Interviewer: The target is a bacterial protein with a cupin type-2 domain, and the binder is a 65-residue minibinder.

Target sequence: MNVKFEHDPKVIAREGMMFKLEDGLEYPETKNVPGLPAGTGKRRMIACPPTGARLVGVHAGTLKPGEETVLHSHPLSEEVIVFVKGTGEITLGNKVHEFKPGYVLYAPPGVPHGKIRVTGNEEVLAIGTQAPADTRMYRIAGYDF

Starting design: MAYLSREAVALGLRLQAKQLFGPDTPDFSEEAIQEMVDRFDEAVDAGNRDLDGILEKLLREFAAR

This is the structural model for those sequences.
């Protein structure tokens, strides 16, 4: 499942781009980033340094019922997660929060978040933005930027 | 360009140190932290965009002193 990125990051850096979720780079399933364990579900890196962004990292995650992400934190980055589809639960710090479409989570640097699980029958779609991007995942995955 | 304040970089150093070293995290002096912040800024000014990689490299270097 090695999908090549079909766009030139230098052009995107100069001109911008309208991304569909499927345009992004897939997160490598066989690698863990220290502090960012893989868990289950699917992740795509959308507007991020490997695709031409200067500072931010935007990623999308999808989870089916029965899938779960793991708890993690970002030393340098704050993160905002917008929940787009589905219902579920997420841990922020030491508390579990329910979410549904339109909810927004903010995690400061160092604050653990994750253990997302689906509680309804619909697949969850969440979009996270890190500022700055947490570059540990790109380095381990071998993406240039 | 200065994406991050000195305070943000210092906090990032302390937080990543805990992830890297766990209970063995060195007690970095404030002076050591500020030197690492200066080095971080220098690396960014030189074009290094692997921000978390810079933190890790500095932390391992200063832990070895």
């Amino acid at each position: 499942m090695n999908v090549k990125f079909e766009h030139d990051p230098k052009v995107i850096a100069r001109e911008g781009m309208m991304f569909k979720l499927e345009d992004g780079l897939e997160y490598p399933e066989t690698k863990n980033v220290p502090g960012l364990p893989a868990g289950t579900g699917k992740r795509r890196m959308i507007a991020c340094p490997p695709t031409g962004a200067r500072l931010v990292g935007v990623h999308a995650g999808t989870l089916k019922p029965g899938e779960e992400t793991v708890l993690h934190s970002h030393p340098l980055s704050e993160e905002v997660i917008v929940f787009v589809k589905g219902t579920g639960e997420i841990t922020l710090g030491n508390k579990v929060h329910e979410f549904k479409p339109g909810y927004v989570l903010y995690a400061p640097p160092g604050v653990p978040h994750g253990k997302i699980r689906v509680t309804g029958n619909e697949e969850v779609l969440a979009i996270g933005t890190q500022a700055p991007a947490d570059t540990r995942m790109y380095r381990i995955a071998g993406y240039d930027f | 360009m200065a994406y991050l304040s000195r305070e943000a970089v210092a906090l990032g150093l302390r937080l990543q140190a805990k992830q890297l070293f766990g209970p063995d995290t060195p007690d970095f002096s404030e002076e050591a932290i500020q030197e690492m912040v200066d080095r971080f800024d220098e690396a960014v000014d030189a074009g290094n965009r692997d921000l978390d990689g810079i933190l890790e490299k500095l932390l391992r270097e200063f832990a070895a002193r």

Where do they meet?

Designer: Mostly on target loops, including S73, P75, L76, P132, D134 and F145, and on a helical stretch carrying T135, R136 and R139. The binder approaches with its N-terminal loop, first helix, third helix and the loop just before that. Every structure and outcome here is a computed view of the interface, with no laboratory measurement behind it.

Interviewer: The first candidate pairs V9A with L15K in the binder's first helix. Would that be predicted to mature affinity?

Designer: No, predicted affinity erodes badly. V9 only grazes the target's L76, while L15 rests on the target's P75, P109 and G110. With both changed, the binder has no reliable placement. A charged lysine may be unwelcome on that nonpolar patch, but the smaller side chain at position 9 could also be responsible. The starting design stays.

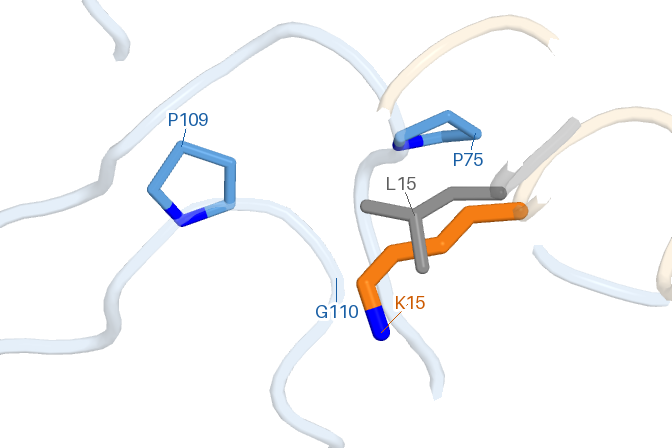
L15K beside the target's P75, P109 and G110, with the old side chain in gray, the new one in orange and target residues in blue. The close-ups each come from a single predicted structure, whose polar contacts are dashed; the text follows the consensus of the predictions, so the two can differ.

Interviewer: Is L15T, on its own, neutral for predicted binding?

Designer: No, it's beneficial. Threonine keeps the contact with the target's P75 and gives up leucine's contacts with P109 and G110. Perhaps a compact, uncharged side chain lets the helix settle more comfortably, though the contacts alone don't explain the gain. This becomes the best design so far.

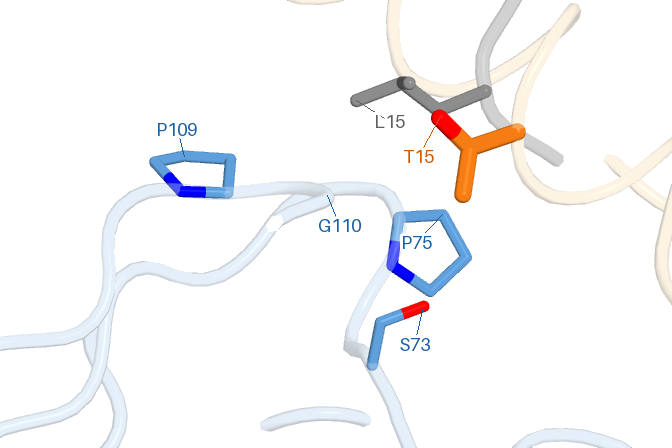
L15T with the target's S73, P75, P109 and G110.

Interviewer: How does adding Y3I and Q16A alter the modelled interaction?

Designer: It is enhanced. In the L15T design, Y3 in the binder's N-terminal loop has no stable partner, whereas isoleucine lies against the target's L55, a natural pairing of aliphatic side chains. In the first helix, alanine touches the target's P75 just as glutamine does, so that contact needs no long polar arm. I can't divide the credit, and both changes carry forward with L15T.

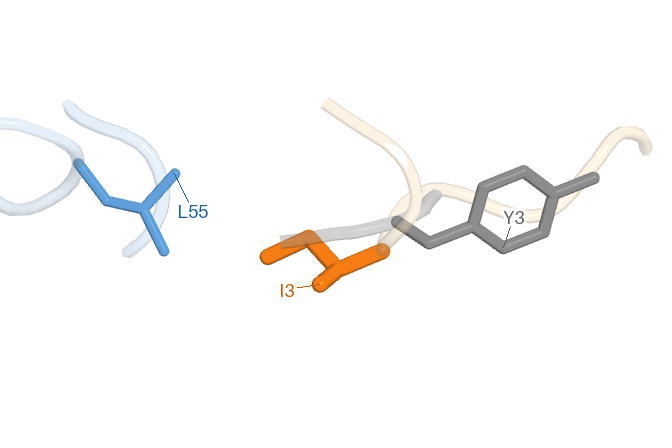
Y3I beside the target's L55.

Interviewer: What affinity change is expected for G12Y with E56W?

Designer: A large decrease. G12, in the binder's first helix, skims the target's P75 and L76, and E56, in the third, forms a salt bridge with the target's R139. The candidate has no dependable binding position. A tyrosine ring may not fit where glycine sits, and tryptophan cannot supply the negative charge. Either could matter, and neither is kept.

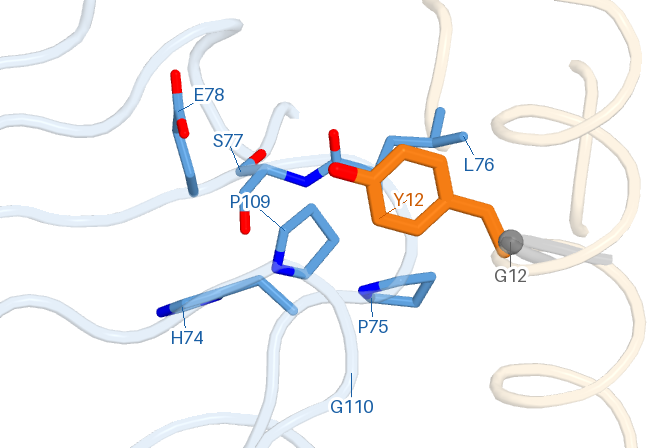
G12Y laid onto the earlier design's pose, with the target's H74 to E78, P109 and G110.

Interviewer: Would I3A with A16N count as affinity-maturing in the predictions?

Designer: No, predicted affinity falls sharply. Alanine at binder position 3 loses isoleucine's hold on the target's L55, presumably for lack of reach. Asparagine at 16 still touches the target's P75, but it is more polar than alanine and generally less suited to a helix. The lost nonpolar contact is the visible difference, although both changes may contribute. I3 and A16 remain.

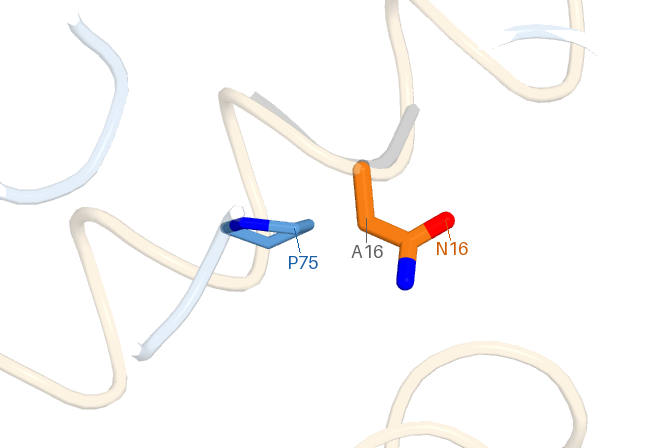
A16N beside the target's P75.

Interviewer: Is R49D with G53Q neutral as far as computed binding goes?

Designer: No, it's strongly detrimental. R49, in the loop before the binder's third helix, hydrogen-bonds to the backbone of the target's A53 and leans on F145. The shorter, oppositely charged aspartate loses that bond and only brushes the target's T135 and F145. In the helix, G53 lightly touches the target's T135 and R139, and glutamine makes fuller contact with R139. Meanwhile the binder's D52 comes away from the target's D134. The new contact apparently cannot offset the losses, and the pair is dropped.

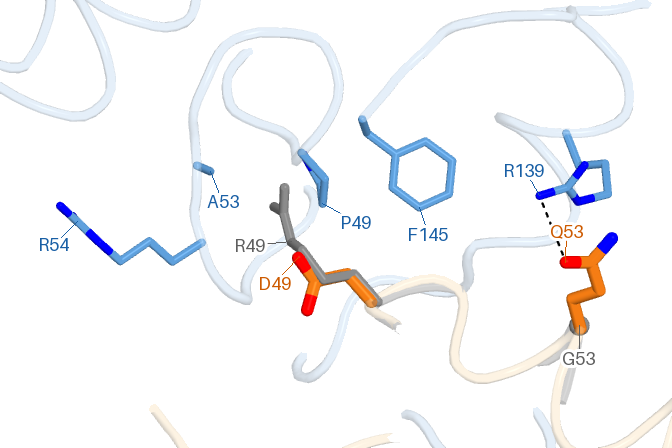
R49D and G53Q with the target's P49, A53, R54, R139 and F145.

Interviewer: What does L55F, in the binder's third helix, do to the predicted interaction?

Designer: It diminishes it greatly. Leucine sits against the target's L76. Phenylalanine touches both L76 and P75, and the binder's L51 now reaches L76 too. So contacts are added while the prediction worsens, and they don't account for the result. One possibility is that the rigid ring disturbs how the binder's helices fit around this loop. Leucine stays.

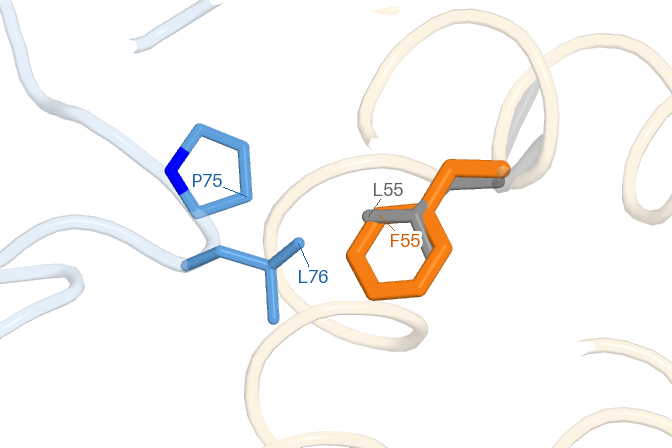
The binder's L55F with the target's P75 and L76.

Interviewer: What is the expected affinity change for D52H?

Designer: A decrease. D52, at the start of the binder's third helix, lies against the target's D134 and R136 and hydrogen-bonds with both the backbone and the side chain of T135. Histidine removes the like-charge pairing with D134, adds contact with the target's P75 and L76, and keeps the bonds involving backbone. However, it loses the bond between its side chain and that of T135. That bond seems to be worth more than the charge relief and extra contact, so aspartate is retained.

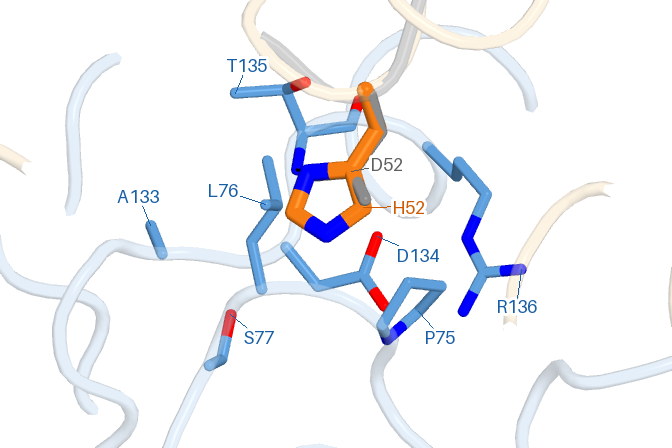
D52H with the target's P75 to S77 and A133 to R136.

Interviewer: Would I3G with R49W be expected to mature affinity?

Designer: No, it erodes predicted affinity severely. Glycine leaves binder position 3 with nothing to place against the target's L55. Tryptophan at 49 settles on the target's R54 and L55, abandoning arginine's bond to the A53 backbone and its contact with F145. Covering L55 from another position doesn't appear to compensate, though the two effects can't be separated. Both changes are set aside.

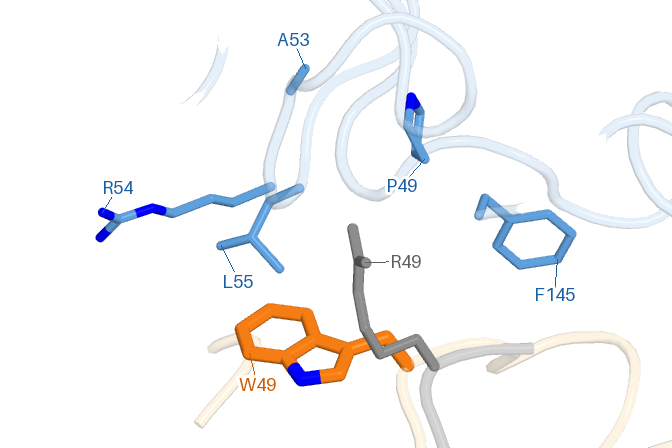
R49W with the target's P49, A53, R54, L55 and F145.

Interviewer: Is L4I with D50K a neutral combination in the predictions?

Designer: No, it's very detrimental. In the binder's N-terminal loop, isoleucine keeps L4's contact with the target's P132 and adds L76. D50, just before the third helix, hydrogen-bonds to the target's T135, forms a salt bridge with R139 and touches F145. Lysine holds only F145, gaining a bond to its backbone.

The neighbors shift too. The binder's R49 leaves F145, and its L51 and D52 lose their backbone bonds to T135, despite some new contacts from Q19 and D52. Reversing the charge beside R139 is the likelier cause, but L4I isn't cleared. Neither carries forward.

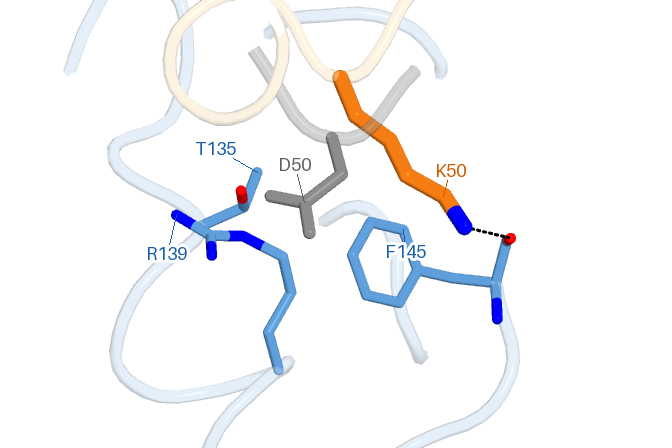
D50K with the target's T135, R139 and F145.

Interviewer: How do G12L and L55W together alter the modelled interaction?

Designer: It is much diminished. The binder's G12 lies close to the target's P75 and L76, and its L55 rests on L76. With both enlarged, no convincing bound arrangement emerges. Crowding around that loop would fit the earlier candidates containing G12Y or L55F, although position 12 is never changed alone. The best design so far is unchanged.

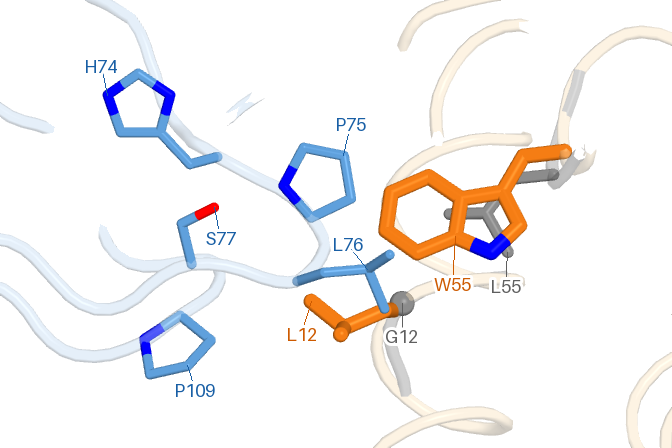
G12L and L55W laid onto the earlier design's pose, with the target's H74 to S77 and P109.

Interviewer: What affinity change is expected from Q34E?

Designer: None to speak of. Position 34 is in the binder's second helix, and neither glutamine nor glutamate has a lasting contact with the target. The added charge presumably faces solvent, with nothing to pair with across the interface. Q34 stays.

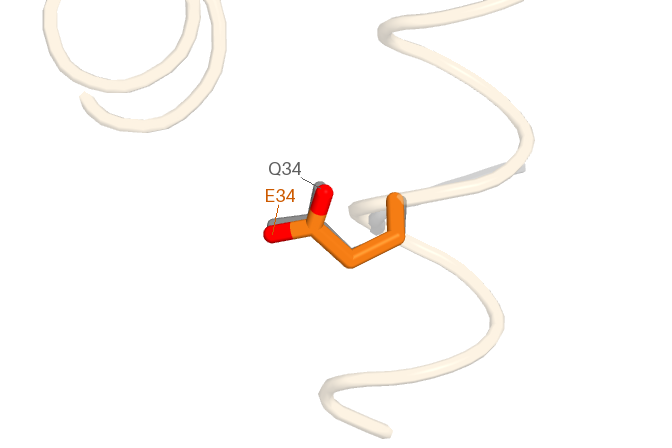
Q34E, with no target residue close enough to be drawn.

Interviewer: Would D52P be considered affinity-maturing, going by the prediction?

Designer: No, predicted affinity drops steeply. Proline has neither a backbone NH nor a polar side chain, and all of this position's hydrogen bonds to the target's T135 disappear. Only its contact with R136 survives. The binder's L51 also loses its backbone bond to T135, and L4 leaves the target's P132. The fall is larger than with histidine, which suggests the backbone bonding matters as well as the side chain. Proline is not kept.

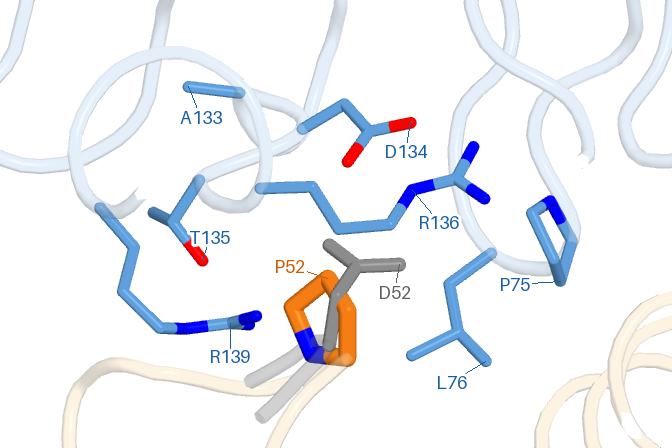
D52P with the target's P75, L76, A133 to R136 and R139.

Interviewer: Is L4A with E56M neutral for predicted binding?

Designer: No, it's heavily detrimental. Alanine loses the contact that the binder's L4 makes with the target's P132. Methionine gives up E56's salt bridge to the target's R139 and merely skirts R136 and R139. The binder's R49 gains a bond to the backbone of the target's R54, apparently too little to make up for this. A nonpolar contact and a charge pair go together, so I can't say which costs more. L4 and E56 remain.

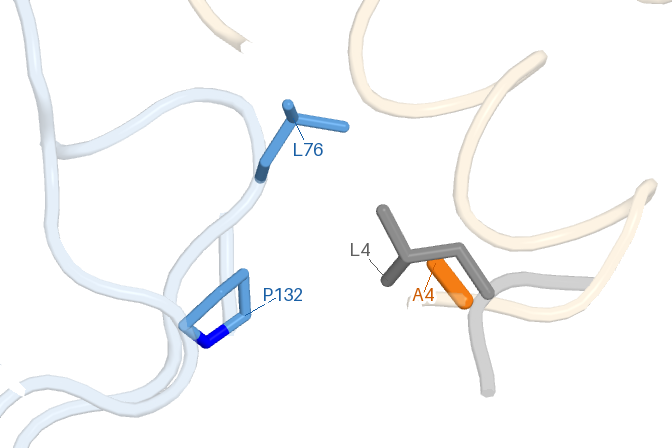
L4A with the target's L76 and P132.

Interviewer: How does the modelled interaction respond to A2K with L11K?

Designer: It is enhanced. Position 2, in the binder's N-terminal loop, has no regular target contact before or after. L11, in the first helix, just grazes the target's P109, and lysine loses even that. The binder's L4 also slips off the target's P132. These contacts offer no explanation for the gain. Lysines may simply suit exposed positions better than nonpolar residues do, but that is a guess. Both are kept in the new best design so far.

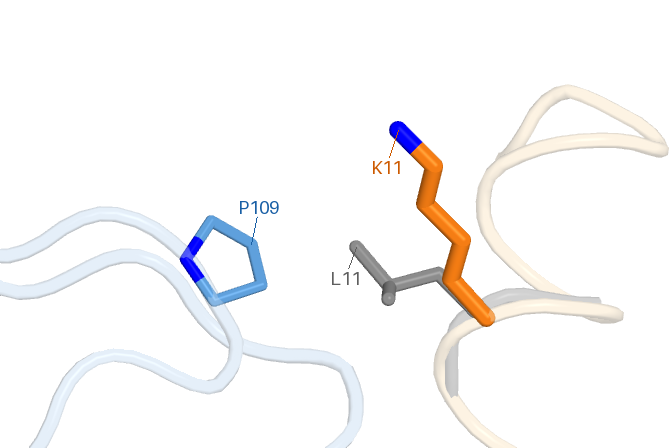
L11K near the target's P109.

Interviewer: What is the expected affinity change for D52N?

Designer: Essentially none. Asparagine is about the size of aspartate, keeps this position's hydrogen bonds to the target's T135, and still lies against D134 and R136. The like-charge pairing with D134 goes, as does the backbone bond from the binder's L51 to T135. Set beside histidine and proline, this suggests that position 52 depends more on hydrogen-bond geometry than on charge. With no clear gain, D52 stays.

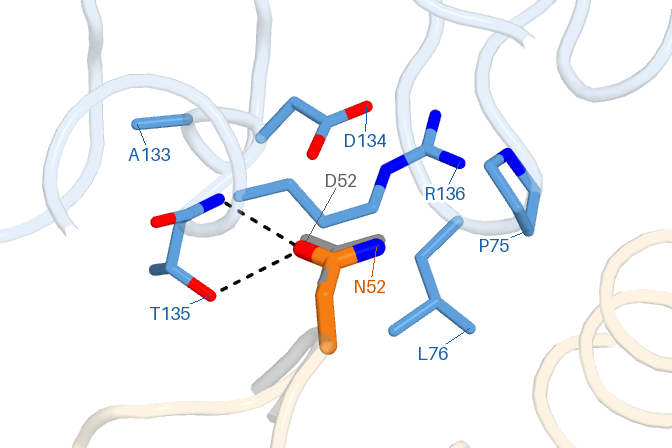
D52N with the target's P75, L76 and A133 to R136.

Interviewer: Which design comes out best overall?

Designer: The one carrying A2K, Y3I, L11K, L15T and Q16A. Its predicted binding is far better than the starting design's, and its interface is modelled with confidence.

Final design: MKILSREAVAKGLRTAAKQLFGPDTPDFSEEAIQEMVDRFDEAVDAGNRDLDGILEKLLREFAAR

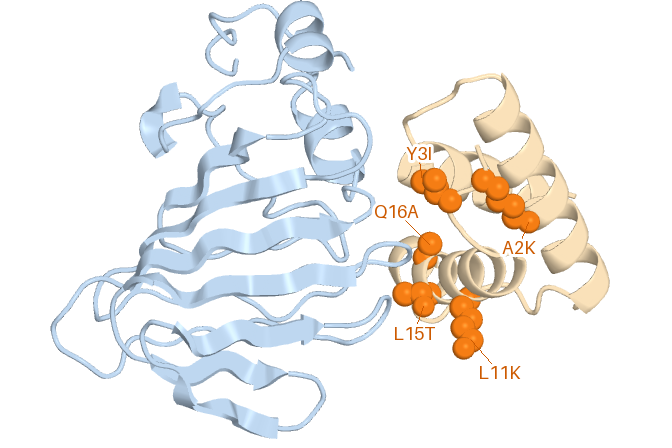
The whole final complex, with the target in pale blue, the binder in pale orange and side chains that differ from the start as orange spheres.

Interviewer: So what does this target want from a binder?

Designer: The predictions favor a polar anchor at the target's T135 and R139. Binder position 52 needs a small hydrogen-bonding side chain, aspartate or asparagine, and a free backbone NH. Acidic D50 and E56 pair with R139, while R49 reaches the target's A53 backbone and F145, though those three are changed only alongside other positions. The binder's Q19, never varied, hydrogen-bonds to the target's S73 and R136.

Around that anchor, they favor modestly sized side chains. The binder's T15 and A16 meet the target's P75, its L4, F40 and L55 meet L76, its L51 meets P132, and its I3 meets the target's L55. They disfavor an aromatic ring at binder position 55 and histidine or proline at 52. Less certainly, they argue against bulk at 12, lysine at 15, shrinking 3 or 4, and removing the acids facing R139. Close fit and preserved hydrogen bonds appear to matter more here than simply touching more of the target.